Scientist: What kind of surface does this nanobody cover on its target, a CENP-V/GFA domain-containing protein from Hyphomicrobiales?

Colleague: A patch of strands and loops, mixing aromatic, aliphatic and charged side chains. All structures and outcomes here are computed with a predictive model, and none is measured.

Scientist: The target is: MVREVHGSCHCGAVKITVTRPPADVTECHCTICRRYAGLWAYYPVKDVSLTGPTEVYIWGRKYLEYHRCSNCGCVMAWLPRGEYPECGVNVRMLDFDINSVKLIVEEDASV

The starting nanobody, numbered sequentially along its chain, is: DVQLVESGGGLVQPGGSLRLSCAASESISKFNRMAWYRQGPGEQRELVAVINLSGTTIYADSVKGRFTISRDNAKNMVYLLMSNLRPEDTAVYYCNRAFKEPWGQGTQVTVSS

Structure prediction before any mutation:
């Protein structure tokens, strides 16, 4: 039986919910992600609810929005701006034991 | 830059099968996510399938149970085995390491009776 997983930023102002637990976690080493120190799980956009006050960062070819809490700065997720059908959720923000699944290091540093 | 070349498309009857291939110009063992996408006539590009280094796979609901993504890191190849094809699977199929540009030319799959 698949259960939703809930999470939030540190201060609690931004909430995030995913429709099922992460199957694995990705440590991305691109120049953006190595600075954010995010650990990503990927979902169809429809399977993620992100609510509360966020600010966004957009870089490069402007396909993605990195959403962070406007109060505490926690990077919650990246969401697509256009035709891309999935998003990435920072598993560090979920009420989820990251050690319960495999961590995959992505060696591609390109953005 | 990594180059990704798609092949294996063609004309097939409904219910038929095709195997798409994606050849990479360098080792894919350094890319966690490899993915197939498709874009039908007049449609937006959509995710079809993802495979991670762990072997974890994710499929669009429309293809689940019919398509199988796989990767051969030793050969720098990613595959999409498509079974029980339907006319709505008609599209240009693209391989990518997700969220990265540029896109390749893709390979055309046409399902027509």
């Amino acid at each position: 039986m698949v259960r939703e997983v809930h999470g939030s930023c540190h201060c609690g102002a931004v909430k995030i919910t995913v429709t099922r637990p992460p199957a694995d976690v990705t440590e991305c080493h691109c120049t953006i992600c190595r600075r954010y120190a995010g650990l990503w799980a990927y979902y169809p956009v429809k399977d993620v609810s992100l609510t509360g006050p966020t600010e966004v960062y957009i870089w490069g070819r402007k396909y993605l929005e990195y959403h962070r809490c406007s109060n505490c700065g926690c990077v919650m997720a990246w969401l697509p701006r256009g035709e891309y059908p999935e998003c990435g959720v920072n598993v560090r923000m979920l009420d989820f034991d990251i050690n319960s699944v495999k961590l995959i290091v992505e060696e591609d540093a390109s953005v | 830059d990594v180059q990704l070349v798609e092949s294996g498309g063609g004309l097939v009857q409904p219910g038929g099968s095709l195997r798409l291939s994606c050849a990479a110009s360098e080792s894919i063992s350094k890319f966690n996510r490899m993915a197939w996408y498709r874009q039908g006539p007049g449609e937006q590009r959509e995710l079809v399938a993802v495979i991670n280094l762990s072997g974890t796979t994710i499929y669009a609901d429309s293809v689940k149970g019919r398509f199988t993504i796989s990767r051969d890191n030793a050969k720098n190849m990613v595959y999409l085995l498509m079974s029980n094809l339907r006319p709505e699977d008609t599209a240009v199929y693209y391989c990518n390491r997700a969220f990265k540009e540029p896109w390749g030319q893709g390979t055309q799959v046409t399902v027509s009776s």

What comes of changing the binder by Phe31→Val + Asn52→Phe + Phe99→Met, one in each CDR?

Colleague: The predicted effect is negative. Neither this variant nor the start has a reliable placement on the target, so contacts can't explain it.

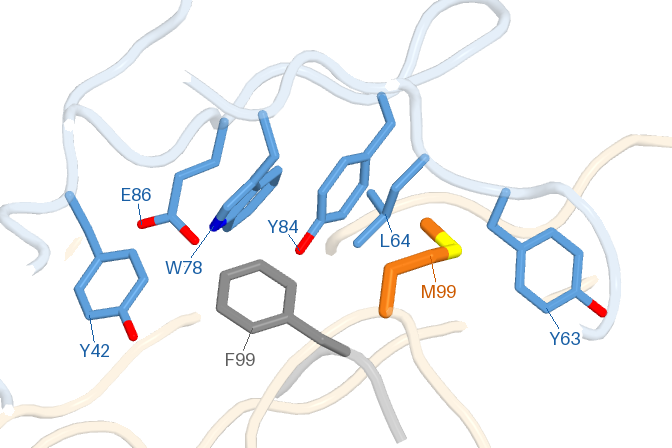
Phe99→Met near target Tyr63 and Tyr84, with the old side chain gray, the new one orange and target residues blue. Dashes in these pictures mark polar contacts in a single prediction; only those that persist from model to model count as bonds in the text.

Scientist: And Phe99→Trp alone, in CDR3?

Colleague: That is expected to enhance affinity, and it becomes the running best. A defined pose appears, with Trp99 against target Tyr63 and Tyr84. The broader ring probably helps seat the loop on these tyrosines.

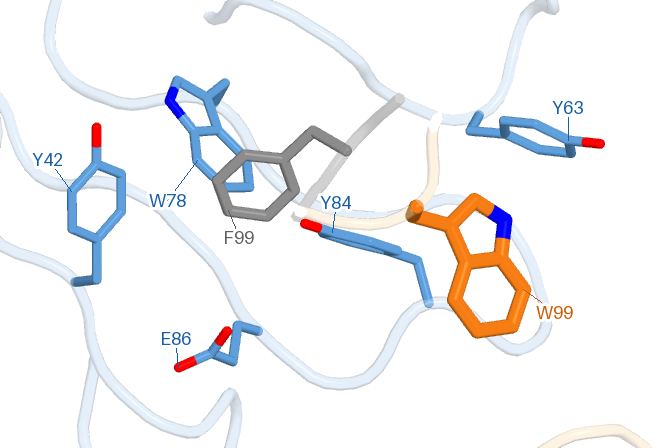
Phe99→Trp with target Tyr63, Trp78 and Tyr84.

Scientist: What about Asn32→Arg + Arg33→Tyr in CDR1, plus Glu101→Asp in CDR3?

Colleague: The variant is far less likely to bind, by the model. In the running best, Asn32 hydrogen-bonds to target Thr26 and Glu106, Arg33 forms a salt bridge with target Glu86, and Glu101 only grazes target Arg61. No clear pose survives, perhaps because that polar network is disrupted.

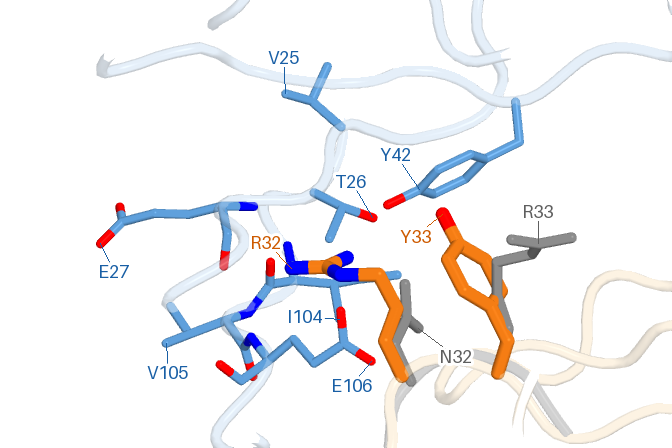
Asn32→Arg + Arg33→Tyr laid onto the earlier pose, near target Thr26, Tyr42 and Glu106.

Scientist: Arg97→Tyr, in CDR3?

Colleague: The predicted effect is strongly negative. Arg97 pairs with target Asp108 and hydrogen-bonds to target Ser110. Tyrosine lacks its charge and flexibility, either of which might explain why the pose becomes uncertain.

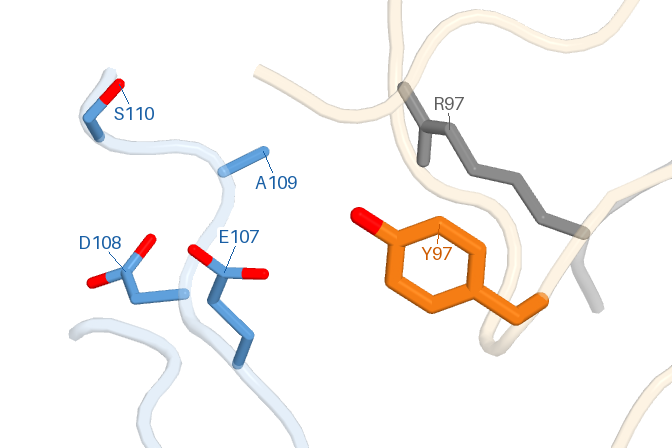
Arg97→Tyr beside target Asp108 and Ser110.

Scientist: How does Arg33→Tyr + Ser54→Trp + Arg97→Ile fare?

Colleague: It is expected to reduce affinity sharply, leaving no dependable pose. It removes both arginines' salt bridges and the hydroxyl that CDR2's Ser54 offers target Asp24, so three acidic residues lose partners at once.

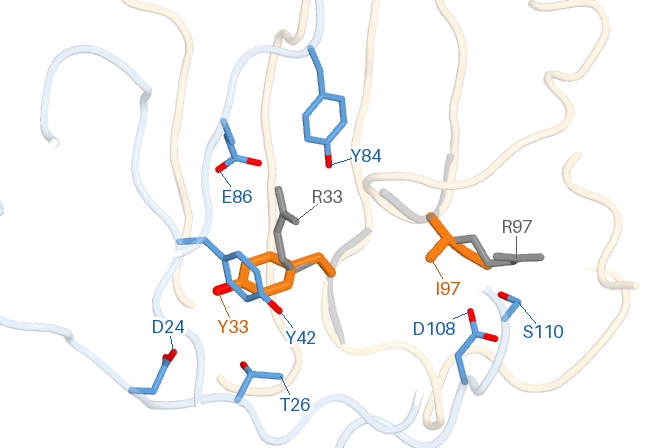
Arg33→Tyr + Arg97→Ile laid onto the earlier pose, near target Glu86 and Asp108.

Scientist: Leu53→Ser in CDR2, with Ala98→Gly + Trp99→Phe in CDR3?

Colleague: By the model, this is less likely to bind, and its placement is unclear. Leu53 rests on target Ile104, while Ala98 brushes target Tyr84 and Trp99 packs against it. All three shrink, plausibly leaving too little nonpolar contact.

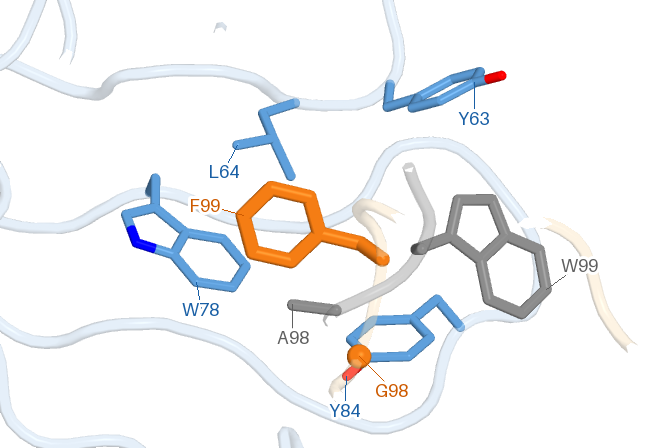
Trp99→Phe + Ala98→Gly near target Tyr63 and Tyr84.

Scientist: And Asn52→Ser + Ala98→Ile + Trp99→Phe?

Colleague: The predicted effect is positive, making this the running best. The pose shifts: Ile98 packs on target Tyr84, and Phe99 reaches target Leu64 and Trp78 as well as both tyrosines. Binder Leu47 and Val50 also settle on Tyr84. Positions 52 and 54 lose their hydrogen bonds to target Asp24, but better packing seems to outweigh that. Phenylalanine's value at 99 apparently depends on the other changes.

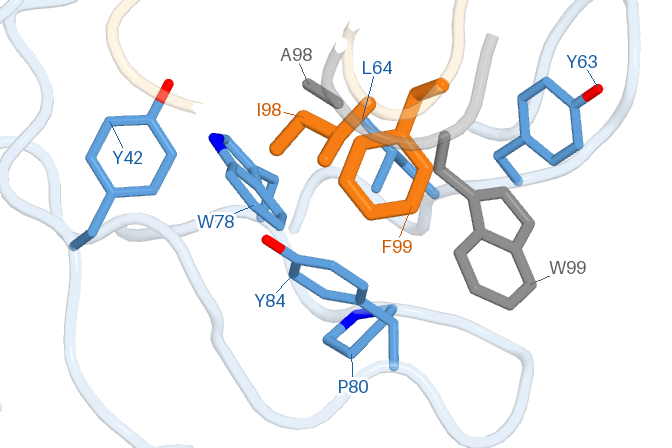
Trp99→Phe + Ala98→Ile among target Tyr63, Leu64, Trp78 and Tyr84.

Scientist: What does Asn32→Tyr + Ile98→Gly do?

Colleague: Predicted affinity drops steeply, and the pose is no longer credible. Asn32's small amide bonds to target Thr26 beside Tyr42 and Ile104, where a ring may not fit. Glycine also removes the side chain lying on target Tyr84.

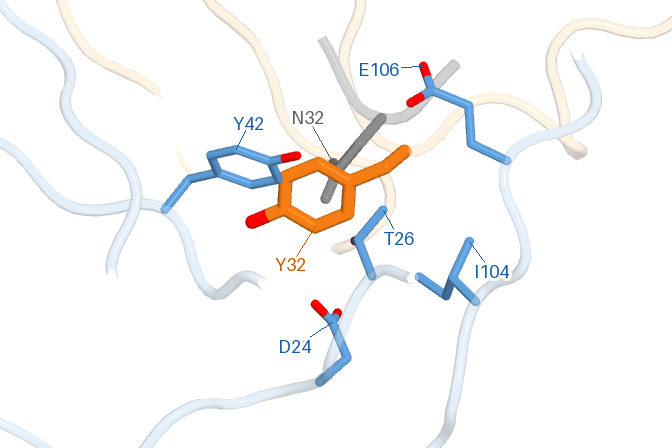
Asn32→Tyr near target Thr26, Tyr42 and Ile104.

Scientist: Ser52→Arg + Thr56→Asn in CDR2, with Ile98→Ala?

Colleague: The predicted effect is about neutral, so the running best stays. Arg52 gains packing on target Tyr42 and a salt bridge to Glu86, and binder Lys30 makes backbone hydrogen bonds with target Glu107 and Asp108. However, Ala98 hardly reaches target Tyr84, and Asn32 loses hydrogen bonds. Position 56 has no lasting contact either way. Gains and losses seem to cancel.

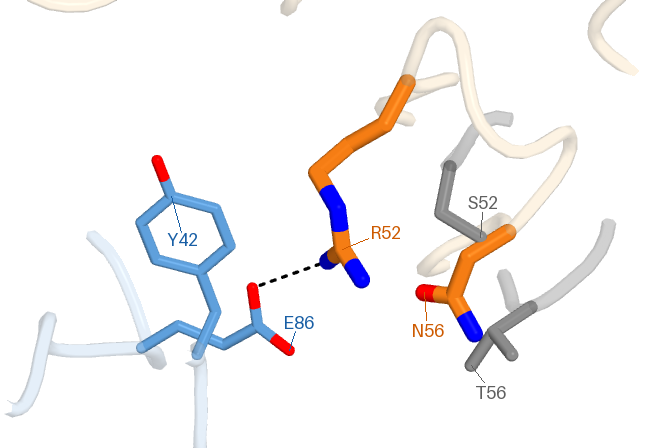
Ser52→Arg + Thr56→Asn with target Tyr42 and Glu86.

Scientist: What of Phe99→Tyr + Lys100→Arg, both in CDR3?

Colleague: The model makes binding much less likely and finds no firm pose. Phe99 sits among nonpolar target side chains, where a hydroxyl might lack a partner. Lys100 hydrogen-bonds to target Ser110's backbone, which arginine's bulkier tip may not manage. Either change could be responsible.

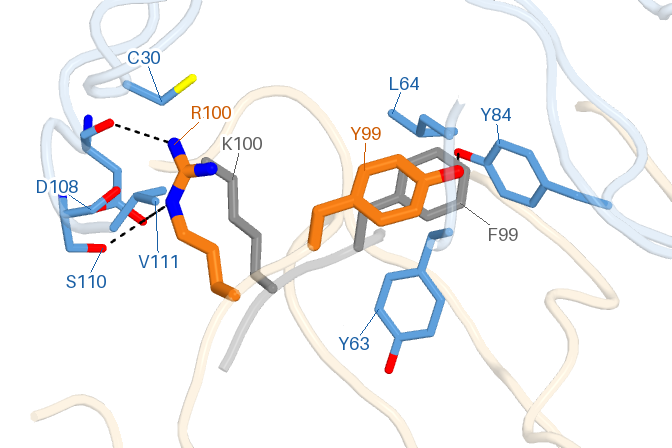
Phe99→Tyr + Lys100→Arg near target Tyr63, Leu64 and Ser110.

Scientist: Phe31→Asn + Arg33→Met, in CDR1?

Colleague: A large reduction in affinity is expected, with no settled pose. Phe31 lies against target Asp108, and asparagine offers less surface. Methionine could mimic Arg33's packing on target Tyr42, but cannot form its salt bridge to Glu86.

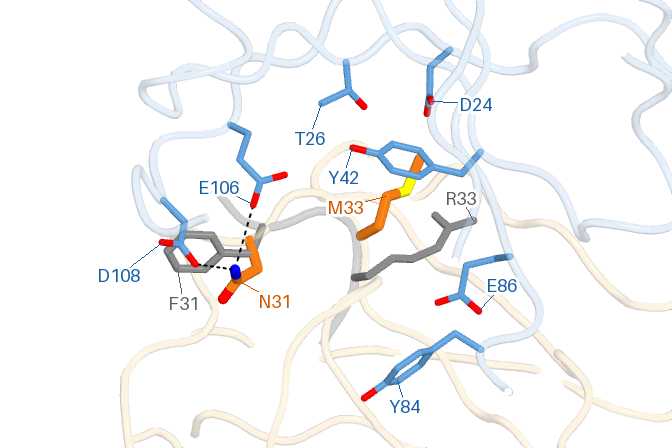
Arg33→Met + Phe31→Asn near target Tyr42, Glu86 and Asp108.

Scientist: And Val50→Leu in CDR2, plus Glu101→Asp?

Colleague: The variant is more likely to bind, by the model, and becomes the running best. The longer Leu50 keeps target Tyr84 and adds Pro85, while framework Tyr37 also meets Tyr84. Asp101 retains the salt bridge to target Arg61 but drops a hydrogen bond to Tyr63. Fuller packing may outweigh that and other losses, including Phe99's contact with target Trp78, though neither change is isolated.

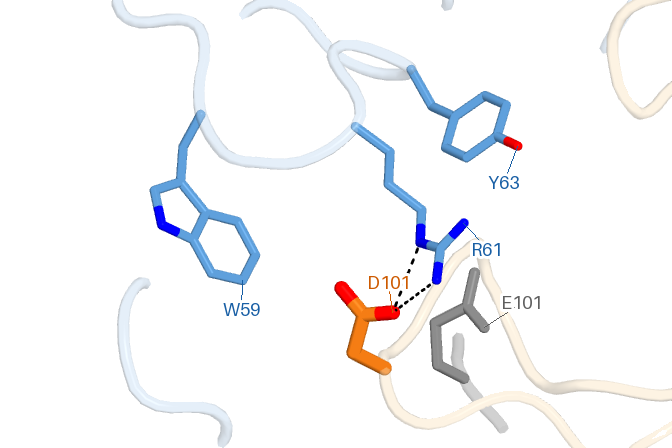
Glu101→Asp with target Arg61 and Tyr63.

Scientist: Phe31→Gln + Ile58→Val + Arg97→Tyr, one per CDR?

Colleague: The predicted effect is heavily negative, and the pose is unresolved. Phe31 now packs on target Glu106, and Ile58 on target Pro85 and Glu86, so both replacements remove nonpolar surface. Arg97 has no stable target contact here, so contacts don't explain any part it plays.

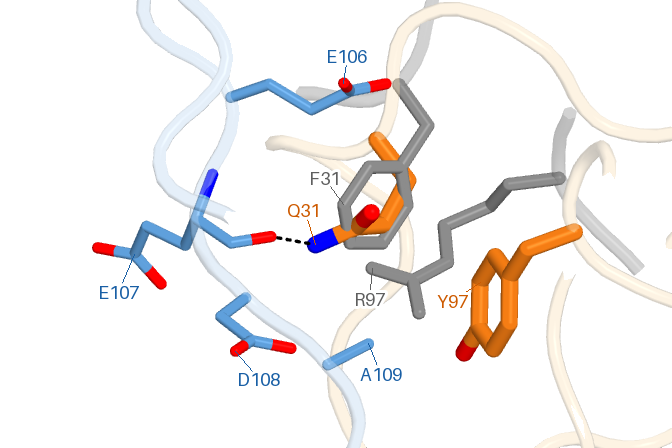
Phe31→Gln + Arg97→Tyr near target Glu106 and Asp108.

Scientist: How about Ile58→Pro + Ile98→Pro + Phe99→Gln?

Colleague: These are expected to reduce affinity greatly, leaving no trustworthy pose. Ile98 now touches target Tyr42, Trp78 and Tyr84, with Phe99 packed alongside. Glutamine puts a polar group into that cluster, and the prolines may distort the backbone.

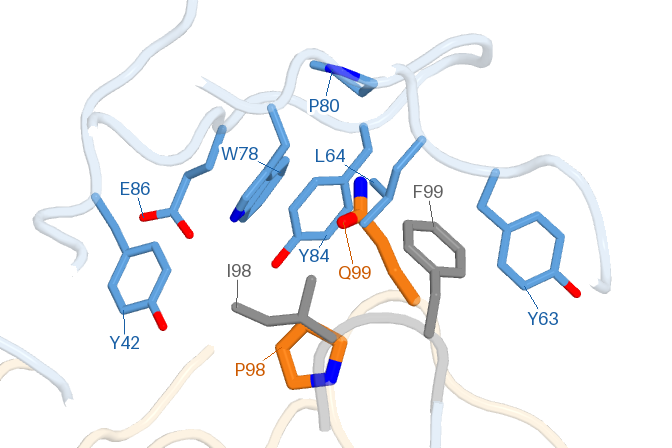
Phe99→Gln + Ile98→Pro among target Tyr63, Trp78 and Tyr84.

Scientist: Lys30→Arg + Arg33→Tyr, in CDR1?

Colleague: Binding is far less likely, by the model, with the placement in doubt. Lys30 only skims target Ile104 through Glu107, and arginine keeps its charge. Losing Arg33's salt bridge to target Glu86 is the likelier cause, though that is an inference.

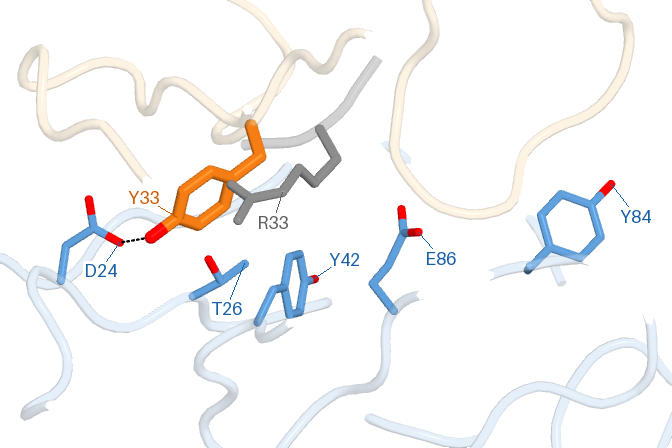
Arg33→Tyr near target Tyr42 and Glu86.

Scientist: Asn32→Ile + Leu53→Ser + Asp101→Glu?

Colleague: The predicted effect is very negative, without a convincing pose. Isoleucine can't reproduce Asn32's side-chain hydrogen bonds, here to target Asp24 and Thr26, and serine gives up Leu53's nonpolar cover for target Ile104. Glutamate at 101 has paired with target Arg61 before, so it is less suspect.

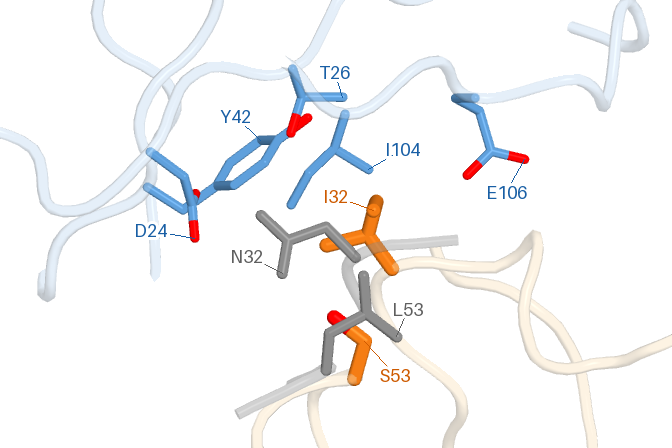
Asn32→Ile + Leu53→Ser near target Asp24, Thr26 and Ile104.

Scientist: What about Phe99→Arg by itself?

Colleague: Expected affinity falls a long way, although a pose persists. Arg99 still lies on target Tyr63 and Tyr84 but misses Leu64. Binder Lys100 regains a hydrogen bond to target Ser110, while Phe31 and Asn32 lose contacts. A charge seems poorly suited to this nonpolar site.

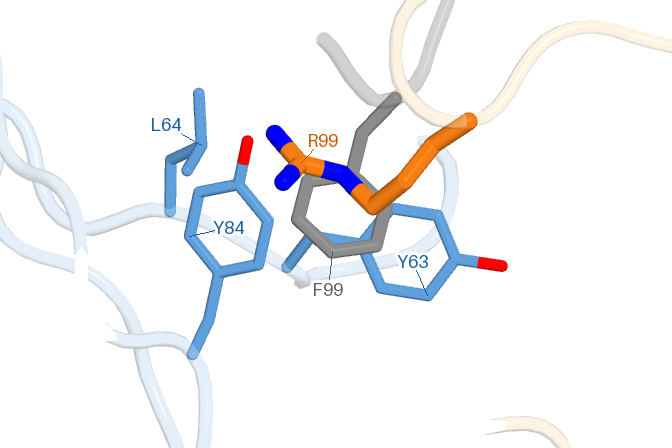
Phe99→Arg with target Tyr63, Leu64 and Tyr84.

Scientist: Asn32→Ile + Ile58→Trp + Ile98→Val?

Colleague: By the model, this is much less likely to bind, and no pose stands out. Asn32's amide is gone, tryptophan may crowd target Pro85, and valine offers less to the target's aromatic rings. Their shares can't be separated.

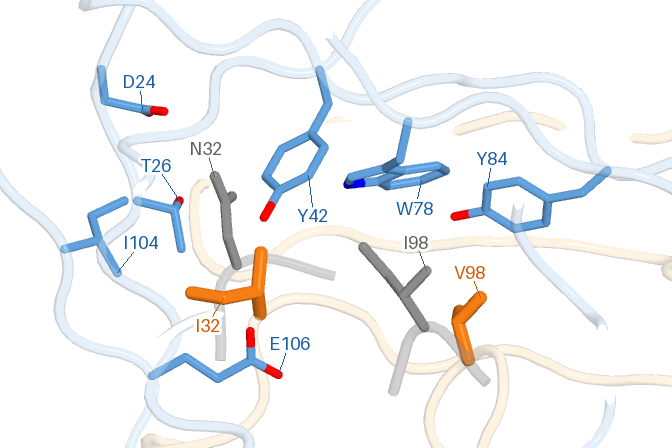
Asn32→Ile + Ile98→Val near target Thr26, Tyr42 and Tyr84.

Scientist: And Leu50→His + Phe99→Gly + Lys100→Ile?

Colleague: The predicted effect is severely negative, with no reliable pose. Histidine brings polarity to Leu50's place on target Tyr84 and Pro85, glycine deletes the ring at 99, and isoleucine replaces a lysine resting on target Cys30. Lost packing is a plausible cause.

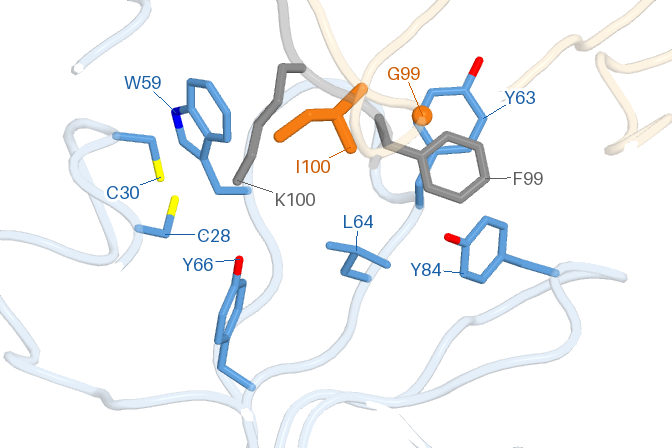
Lys100→Ile + Phe99→Gly laid onto the earlier pose, near target Cys30, Tyr63 and Tyr84.

Scientist: Which design comes out best overall?

Colleague: The one carrying Val50→Leu + Asn52→Ser + Ala98→Ile + Glu101→Asp, with position 99 back at phenylalanine. It has a confidently modelled interface and is predicted to be far more likely to bind than the start.

Its sequence is: DVQLVESGGGLVQPGGSLRLSCAASESISKFNRMAWYRQGPGEQRELVALISLSGTTIYADSVKGRFTISRDNAKNMVYLLMSNLRPEDTAVYYCNRIFKDPWGQGTQVTVSS

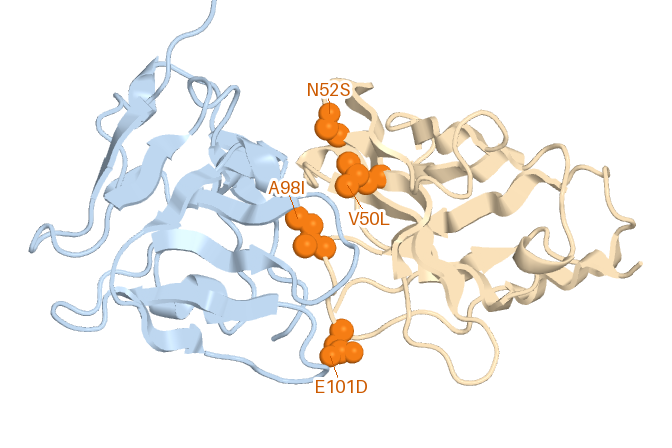
The final complex, with the target pale blue, the binder pale orange and side chains that differ from the start as orange spheres.

Scientist: So what does this target want from a binder?

Colleague: The predictions favor nonpolar packing around target Tyr84: Leu50, Ile98 and an aromatic ring at 99, which is phenylalanine when paired with Ile98. Binder Tyr37, Leu47 and Ile58 extend that cover over target Tyr84 and Pro85, and Leu53 covers target Ile104.

Around this core they favor specific polar partners: a small hydrogen-bonding Asn32 for target Asp24 and Thr26, a positive Arg33 for target Glu86, and an acid at 101 for target Arg61. Positions 52 and 56 look more tolerant.

The predictions disfavor arginine at 99 and tyrosine at 97, each shown by a single change. On the weaker evidence of combined changes, they also argue against replacing Phe31, Asn32, Arg33 or Ile58, shrinking Leu53, or putting glycine or proline into the CDR3 core.